# Shaping a nanobody against a mite acylphosphatase

The surface this nanobody covers on acylphosphatase from Gamasina mites is made mostly of strands and loops, with a small contribution from a helix. It presents glycines, hydrophobic side chains and several polar or charged groups.

Target sequence: MSRCFAKLWISALVVLSTTLWWNLDHLLDLDAMTLRACSFEVFGLVQGVFFRKYTQQEAVKLGVVGWIRNTARGTVEGEIQGPEDNYGDMKRWLETKGSPQSEIAKAIFSDERTIDKRDFESFDIRRTR

Starting nanobody (VHH): EVQLQASGGGLVQAGGSLRLSCAASGRTFNLLFMAWFRQAPGKEREFVTAIRLPGGYASYTDSVKGRFTISRDNAKNTVYLEMNSLKPEDTAVYYCATVLAGTEVDLRSPSSWQYWGQGTQVTVSS

All structures and outcomes here are model predictions, and none comes from an experiment. Numbering is sequential along each chain and follows no antibody scheme. Residues belong to the binder unless marked as the target's. Each candidate is built on, and compared with, the best design so far, called the reference.

## S59->G and D106->N

Problem: What happens when S59->G in CDR2 accompanies D106->N in CDR3?

Solution: Predicted affinity is lower, and the reference stays. S59 hydrogen-bonds to target E103, and D106 to target Q101, whereas the candidate cannot be placed reliably. Losing the hydroxyl or neutralizing the carboxylate could each be responsible.

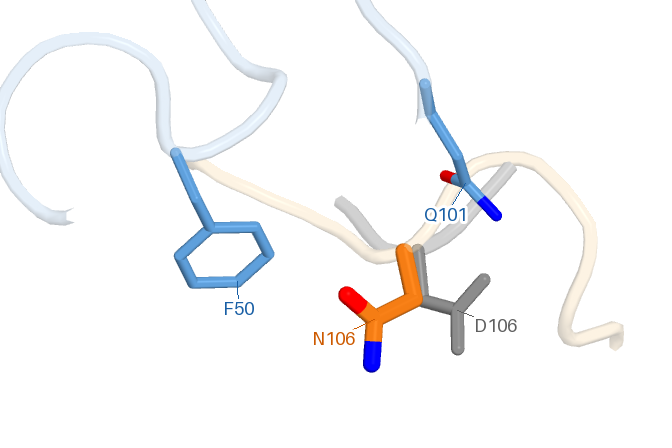
D106->N is laid onto the reference pose near target F50 and Q101, with the old side chain gray, the new one orange and target residues blue. Each close-up shows one of several predicted models, with close polar atoms joined by dashes; some don't hold up in repeat predictions, and the text doesn't count them.

## A58->Y

Problem: How does the much larger side chain of A58->Y fare in CDR2?

Solution: It is predicted to be neutral and is not kept. Alanine grazes target E103, and tyrosine only brushes target L45 and E103, suggesting a peripheral position.

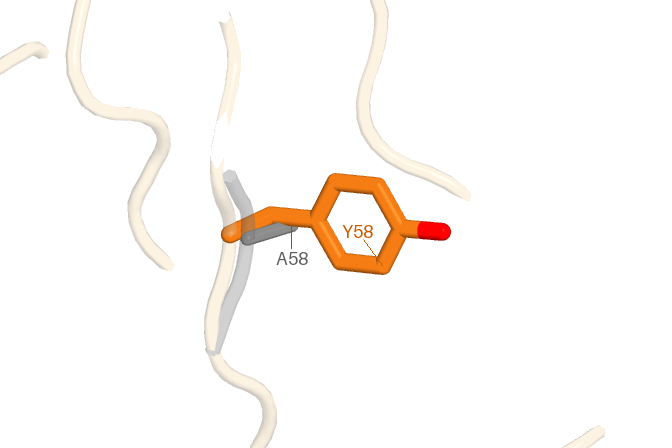
A58->Y is shown with no target residue near enough to draw.

## L107->H

Problem: What does L107->H do in CDR3?

Solution: The predicted effect is negative, so leucine remains. It rests against target V49 and Q101, and its backbone hydrogen-bonds to that glutamine. With histidine the binding mode is uncertain, perhaps because a polar ring poorly imitates an aliphatic side chain.

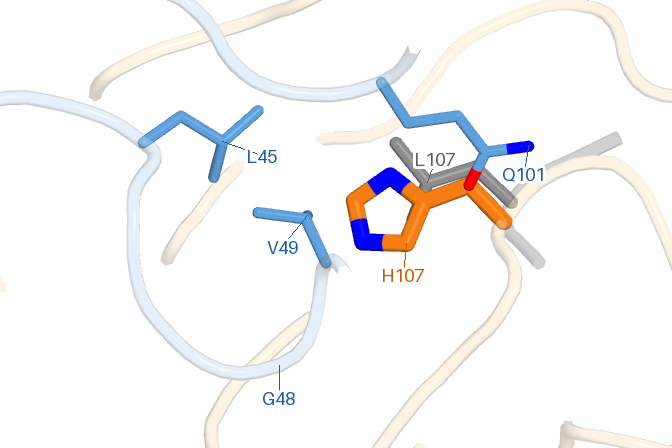
L107->H appears with target L45, G48, V49 and Q101.

## R52->K

Problem: Does exchanging one positive side chain for another, R52->K in CDR2, matter?

Solution: Predicted affinity is about the same, and the reference stands. Arginine hydrogen-bonds to the backbone of target G44 and G74 and lies against target L45 and G74. Lysine retains the bond to target G74 and the contact with target L45, so the other bond appears dispensable.

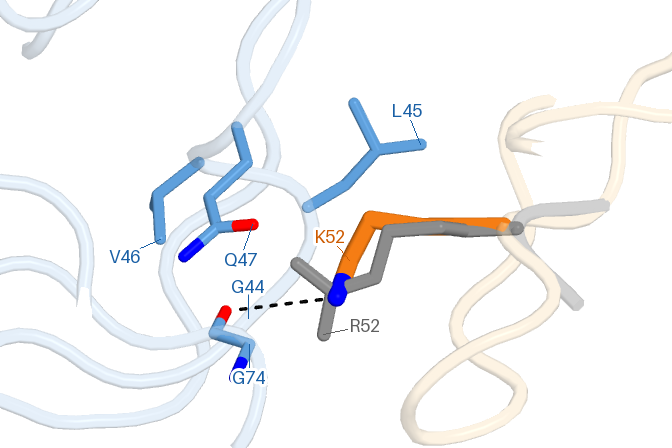
R52->K is seen beside target G44, L45, Q47 and G74.

## F33->V

Problem: What follows from F33->V in CDR1?

Solution: This candidate is inferior by the score and is dropped. The phenyl ring covers target L45, G48 and V49, while valine yields no dependable pose. Its short, beta-branched side chain may not reach this patch.

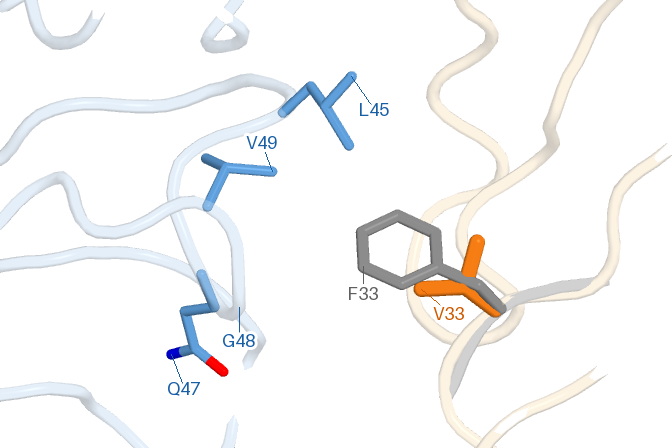
F33->V is overlaid on the reference pose with target L45, Q47, G48 and V49.

## Y57->T

Problem: Y57->T in CDR2 keeps a hydroxyl and removes a ring. With what result?

Solution: The replacement is predicted to be deleterious, so tyrosine stays. It lies across target strand residues G44, L45 and A105. Threonine leaves the docking in doubt, probably because it cannot span that surface.

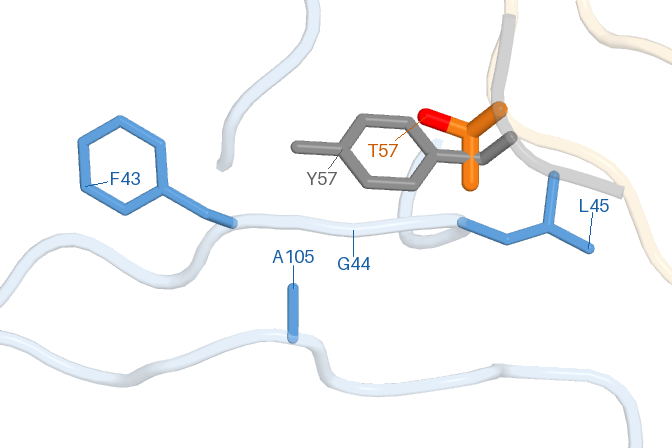
Y57->T is drawn with target F43, G44, L45 and A105.

## E104->M and R108->T

Problem: What if CDR3 gives up two opposite charges through E104->M and R108->T?

Solution: Predicted affinity is lower, and neither is retained. E104 sits against target G48 and F50, hydrogen-bonds to the backbone of target V49 and F50, and forms a salt bridge with target R52. R108 merely skims target Q101. No trustworthy complex emerges, and the missing carboxylate is the likelier cause, although it is not tested alone.

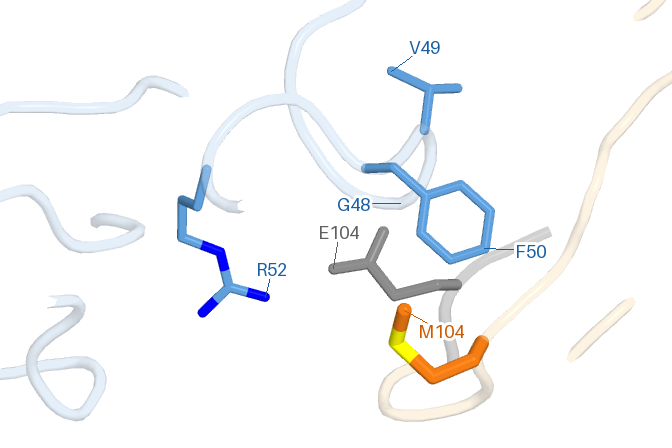
E104->M is placed on the reference pose beside target G48, V49, F50 and R52.

## F33->L and E104->D

Problem: How do two smaller side chains, F33->L and E104->D, perform together?

Solution: Predicted affinity is higher, making this the new reference. D104 preserves glutamate's packing, backbone bonds and salt bridge. L33 keeps only target G48 among the ring's partners. Elsewhere, L32 gains contact with target Q47, and binder R52 stops packing against target L45. Shorter side chains may let the loops settle differently, but neither replacement can claim the gain alone.

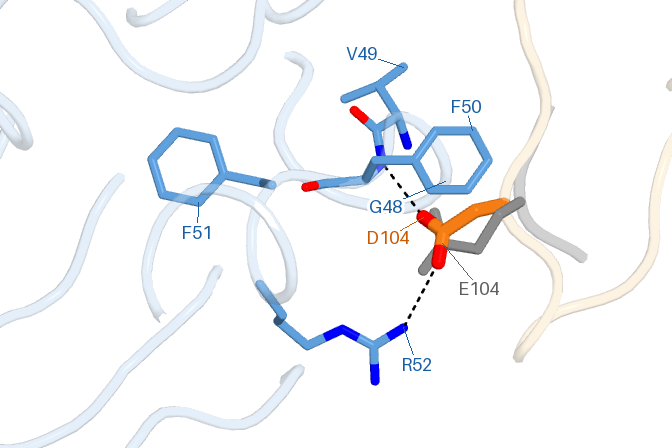
E104->D is shown among target G48, V49, F50, F51 and R52.

## S109->A

Problem: What comes of removing a CDR3 hydroxyl with S109->A?

Solution: The predicted effect is neutral, and serine stays. Neither side chain makes lasting contact with the target, which fits the result.

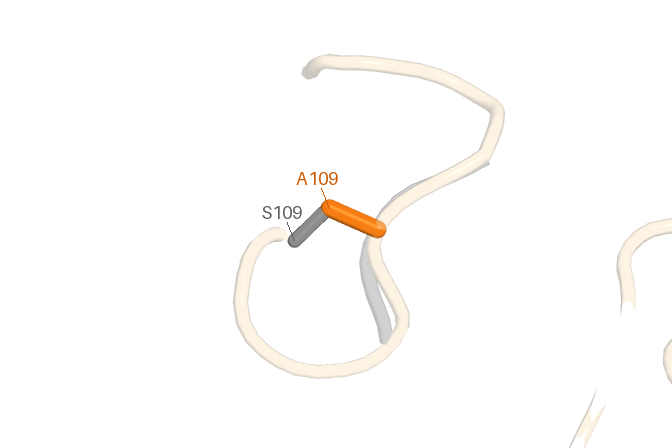
S109->A appears without any target residue in drawing range.

## D106->V

Problem: How does a hydrophobic replacement, D106->V, suit CDR3?

Solution: It is predicted to be strongly deleterious and is discarded. Valine's side chain cannot reproduce aspartate's hydrogen bond to target Q101, which may explain why the candidate finds no convincing position.

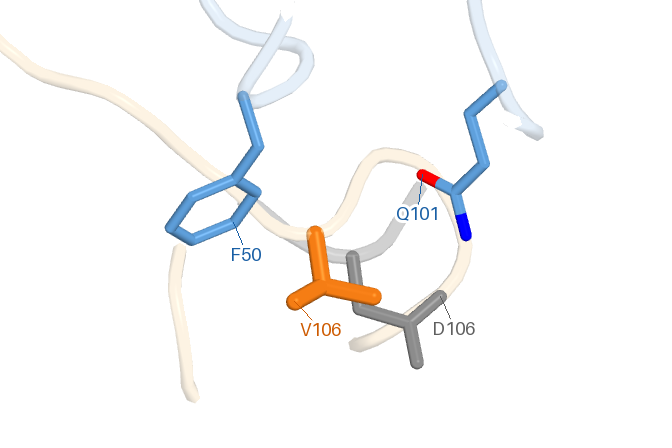
D106->V is drawn near target F50 and Q101.

## S59->R and D104->W

Problem: What do the bulkier S59->R and D104->W bring?

Solution: Predicted affinity is far lower, so the reference holds. S59 now only brushes target L45 and E103, while D104 engages the target's loop backbone and target R52. The candidate's placement is unresolved. Tryptophan cannot supply the salt bridge and may crowd the loop, though the new arginine could also contribute.

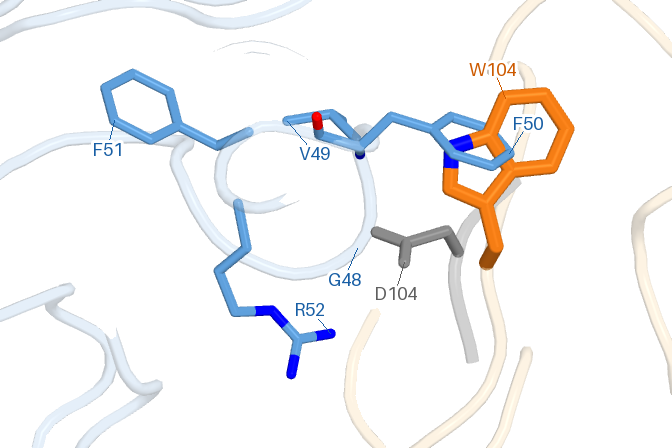
D104->W is superimposed on the reference pose with target G48, V49, F50, F51 and R52.

## S59->D and L107->S

Problem: What about greater polarity, through S59->D and L107->S?

Solution: By the score the pair is far inferior, and both are set aside. The light contacts of S59 and the packing of L107 against target V49 and Q101 give way to an uncertain arrangement. Serine may leave a gap, and aspartate may repel target E103, but these effects cannot be separated.

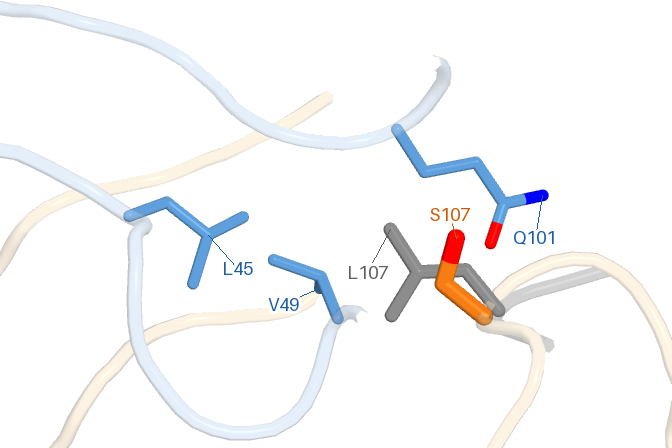
L107->S is laid onto the reference pose beside target L45, V49 and Q101.

## L107->W

Problem: How does a large aromatic side chain, L107->W, compare?

Solution: The predicted effect is strongly negative, and leucine stays. Leucine fits against target V49 and Q101, whereas tryptophan gives no reliable pose. Together with the histidine result, this suggests that size and shape matter here.

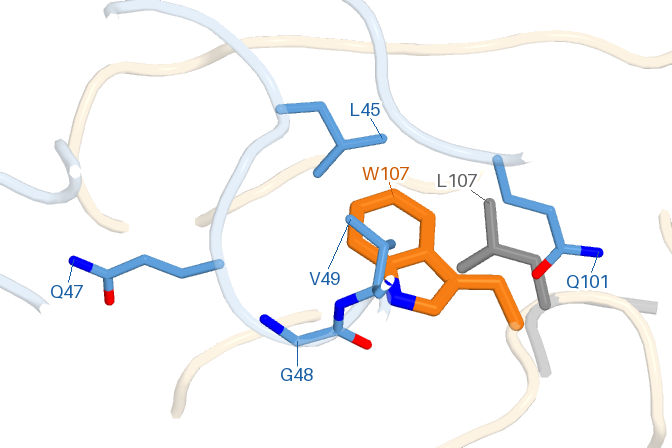
L107->W is overlaid on the reference pose with target L45, Q47, G48, V49 and Q101.

## D106->K

Problem: What does the charge reversal D106->K produce?

Solution: Much lower predicted affinity leaves the reference unchanged. Aspartate can accept a hydrogen bond from target Q101, while lysine is a longer donor, and its complex is poorly defined. Considering valine too, the position seems to prefer a short acceptor.

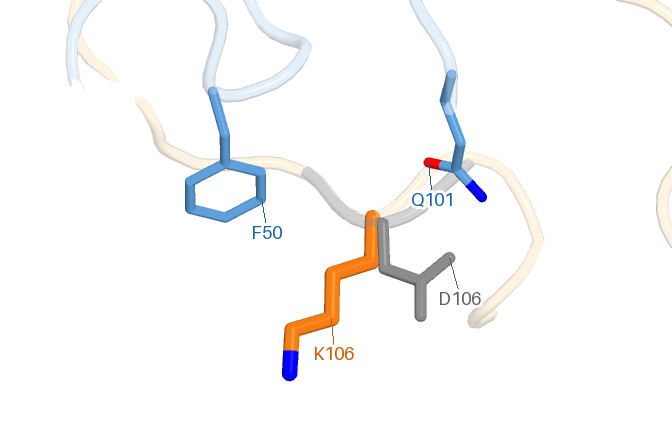
D106->K is set on the reference pose near target F50 and Q101.

## R108->K and S112->Q

Problem: What results from R108->K and S112->Q, further along CDR3?

Solution: The pair is predicted to be beneficial, and both enter the reference. Lysine grazes target Q101 as arginine does. Q112 lightly touches target F50, where serine has no persistent contact. Such marginal contacts do not explain the gain or assign it to either replacement.

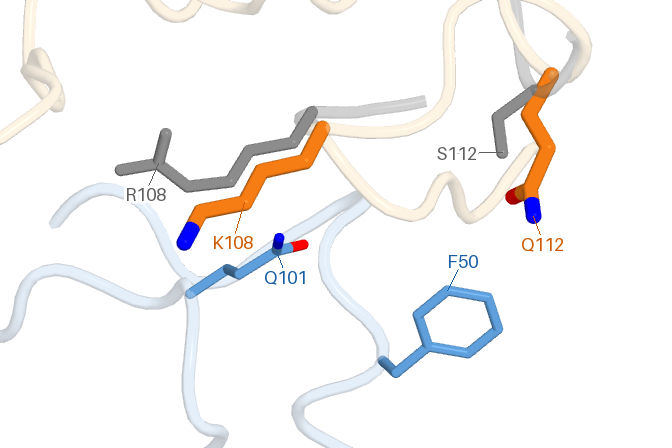
R108->K and S112->Q appear with target F50 and Q101.

## R52->L

Problem: What happens when CDR2 trades charge for hydrocarbon with R52->L?

Solution: Predicted affinity is far higher, and this candidate becomes the reference. Arginine's hydrogen bonds to the backbone of target G44 and G74 disappear, and leucine nestles against target L45, Q47 and G74. P54 also gains packing with target G74, and Y57 with target F43. A compact nonpolar residue plausibly seats CDR2 more snugly and avoids the cost of burying a charge, which lysine would still pay.

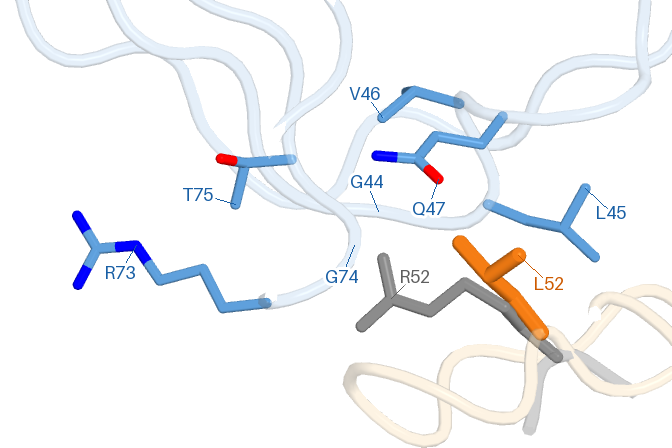
R52->L is shown with target G44, L45, Q47, R73 and G74.

## D104->E and K108->R

Problem: What does restoring two starting residues, D104->E and K108->R, do now?

Solution: The candidate is about level by the score, so neither is adopted. Both acids hydrogen-bond to the backbone of target G48, V49 and F50 and pair with target R52, and both bases skim target Q101. This hints that L33 and Q112 matter in the earlier paired gains, without isolating either.

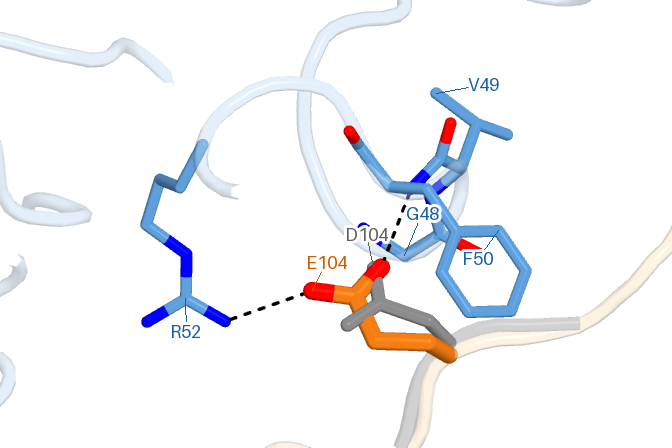
D104->E is drawn with target G48, V49, F50 and R52.

## The final design and what the target wants

The best design carries F33->L, R52->L, E104->D, R108->K and S112->Q. It is far superior to the start by the score, and its interface is modelled with confidence.

Final sequence: EVQLQASGGGLVQAGGSLRLSCAASGRTFNLLLMAWFRQAPGKEREFVTAILLPGGYASYTDSVKGRFTISRDNAKNTVYLEMNSLKPEDTAVYYCATVLAGTDVDLKSPSQWQYWGQGTQVTVSS

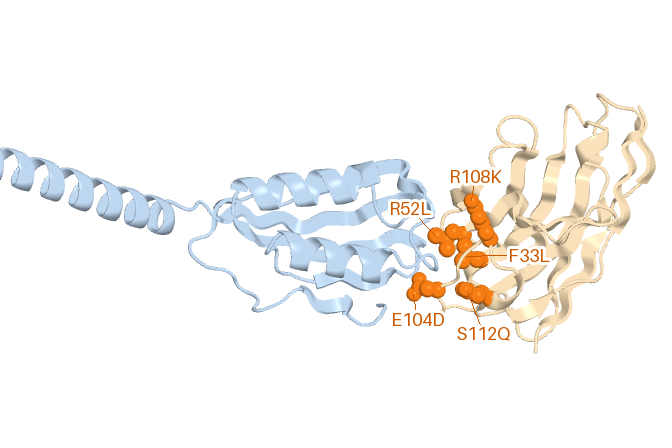
The final complex shows the target in pale blue and the binder in pale orange, with side chains that differ from the start as orange spheres.

The predictions favor hydrophobic coverage around target L45. Leucine suits binder position 52 better than a positive side chain, and Y57 spreads over target F43, G44, L45 and A105. Position 33 accommodates phenylalanine or leucine, the latter meeting target L45 and G48 in the final model. L32 and P54 extend the coverage to target Q47, R73 and G74.

In CDR3, they favor either acid at 104, linking the target's loop backbone and target R52, while V105 pairs backbone to backbone with target G48. They also favor aspartate at 106 for target Q101, and leucine at 107 against target V49 and Q101.

The predictions argue against valine at 33, threonine at 57, valine or lysine at 106, and histidine or tryptophan at 107. Removing the acid at 104 also looks costly, although that evidence comes only from paired replacements.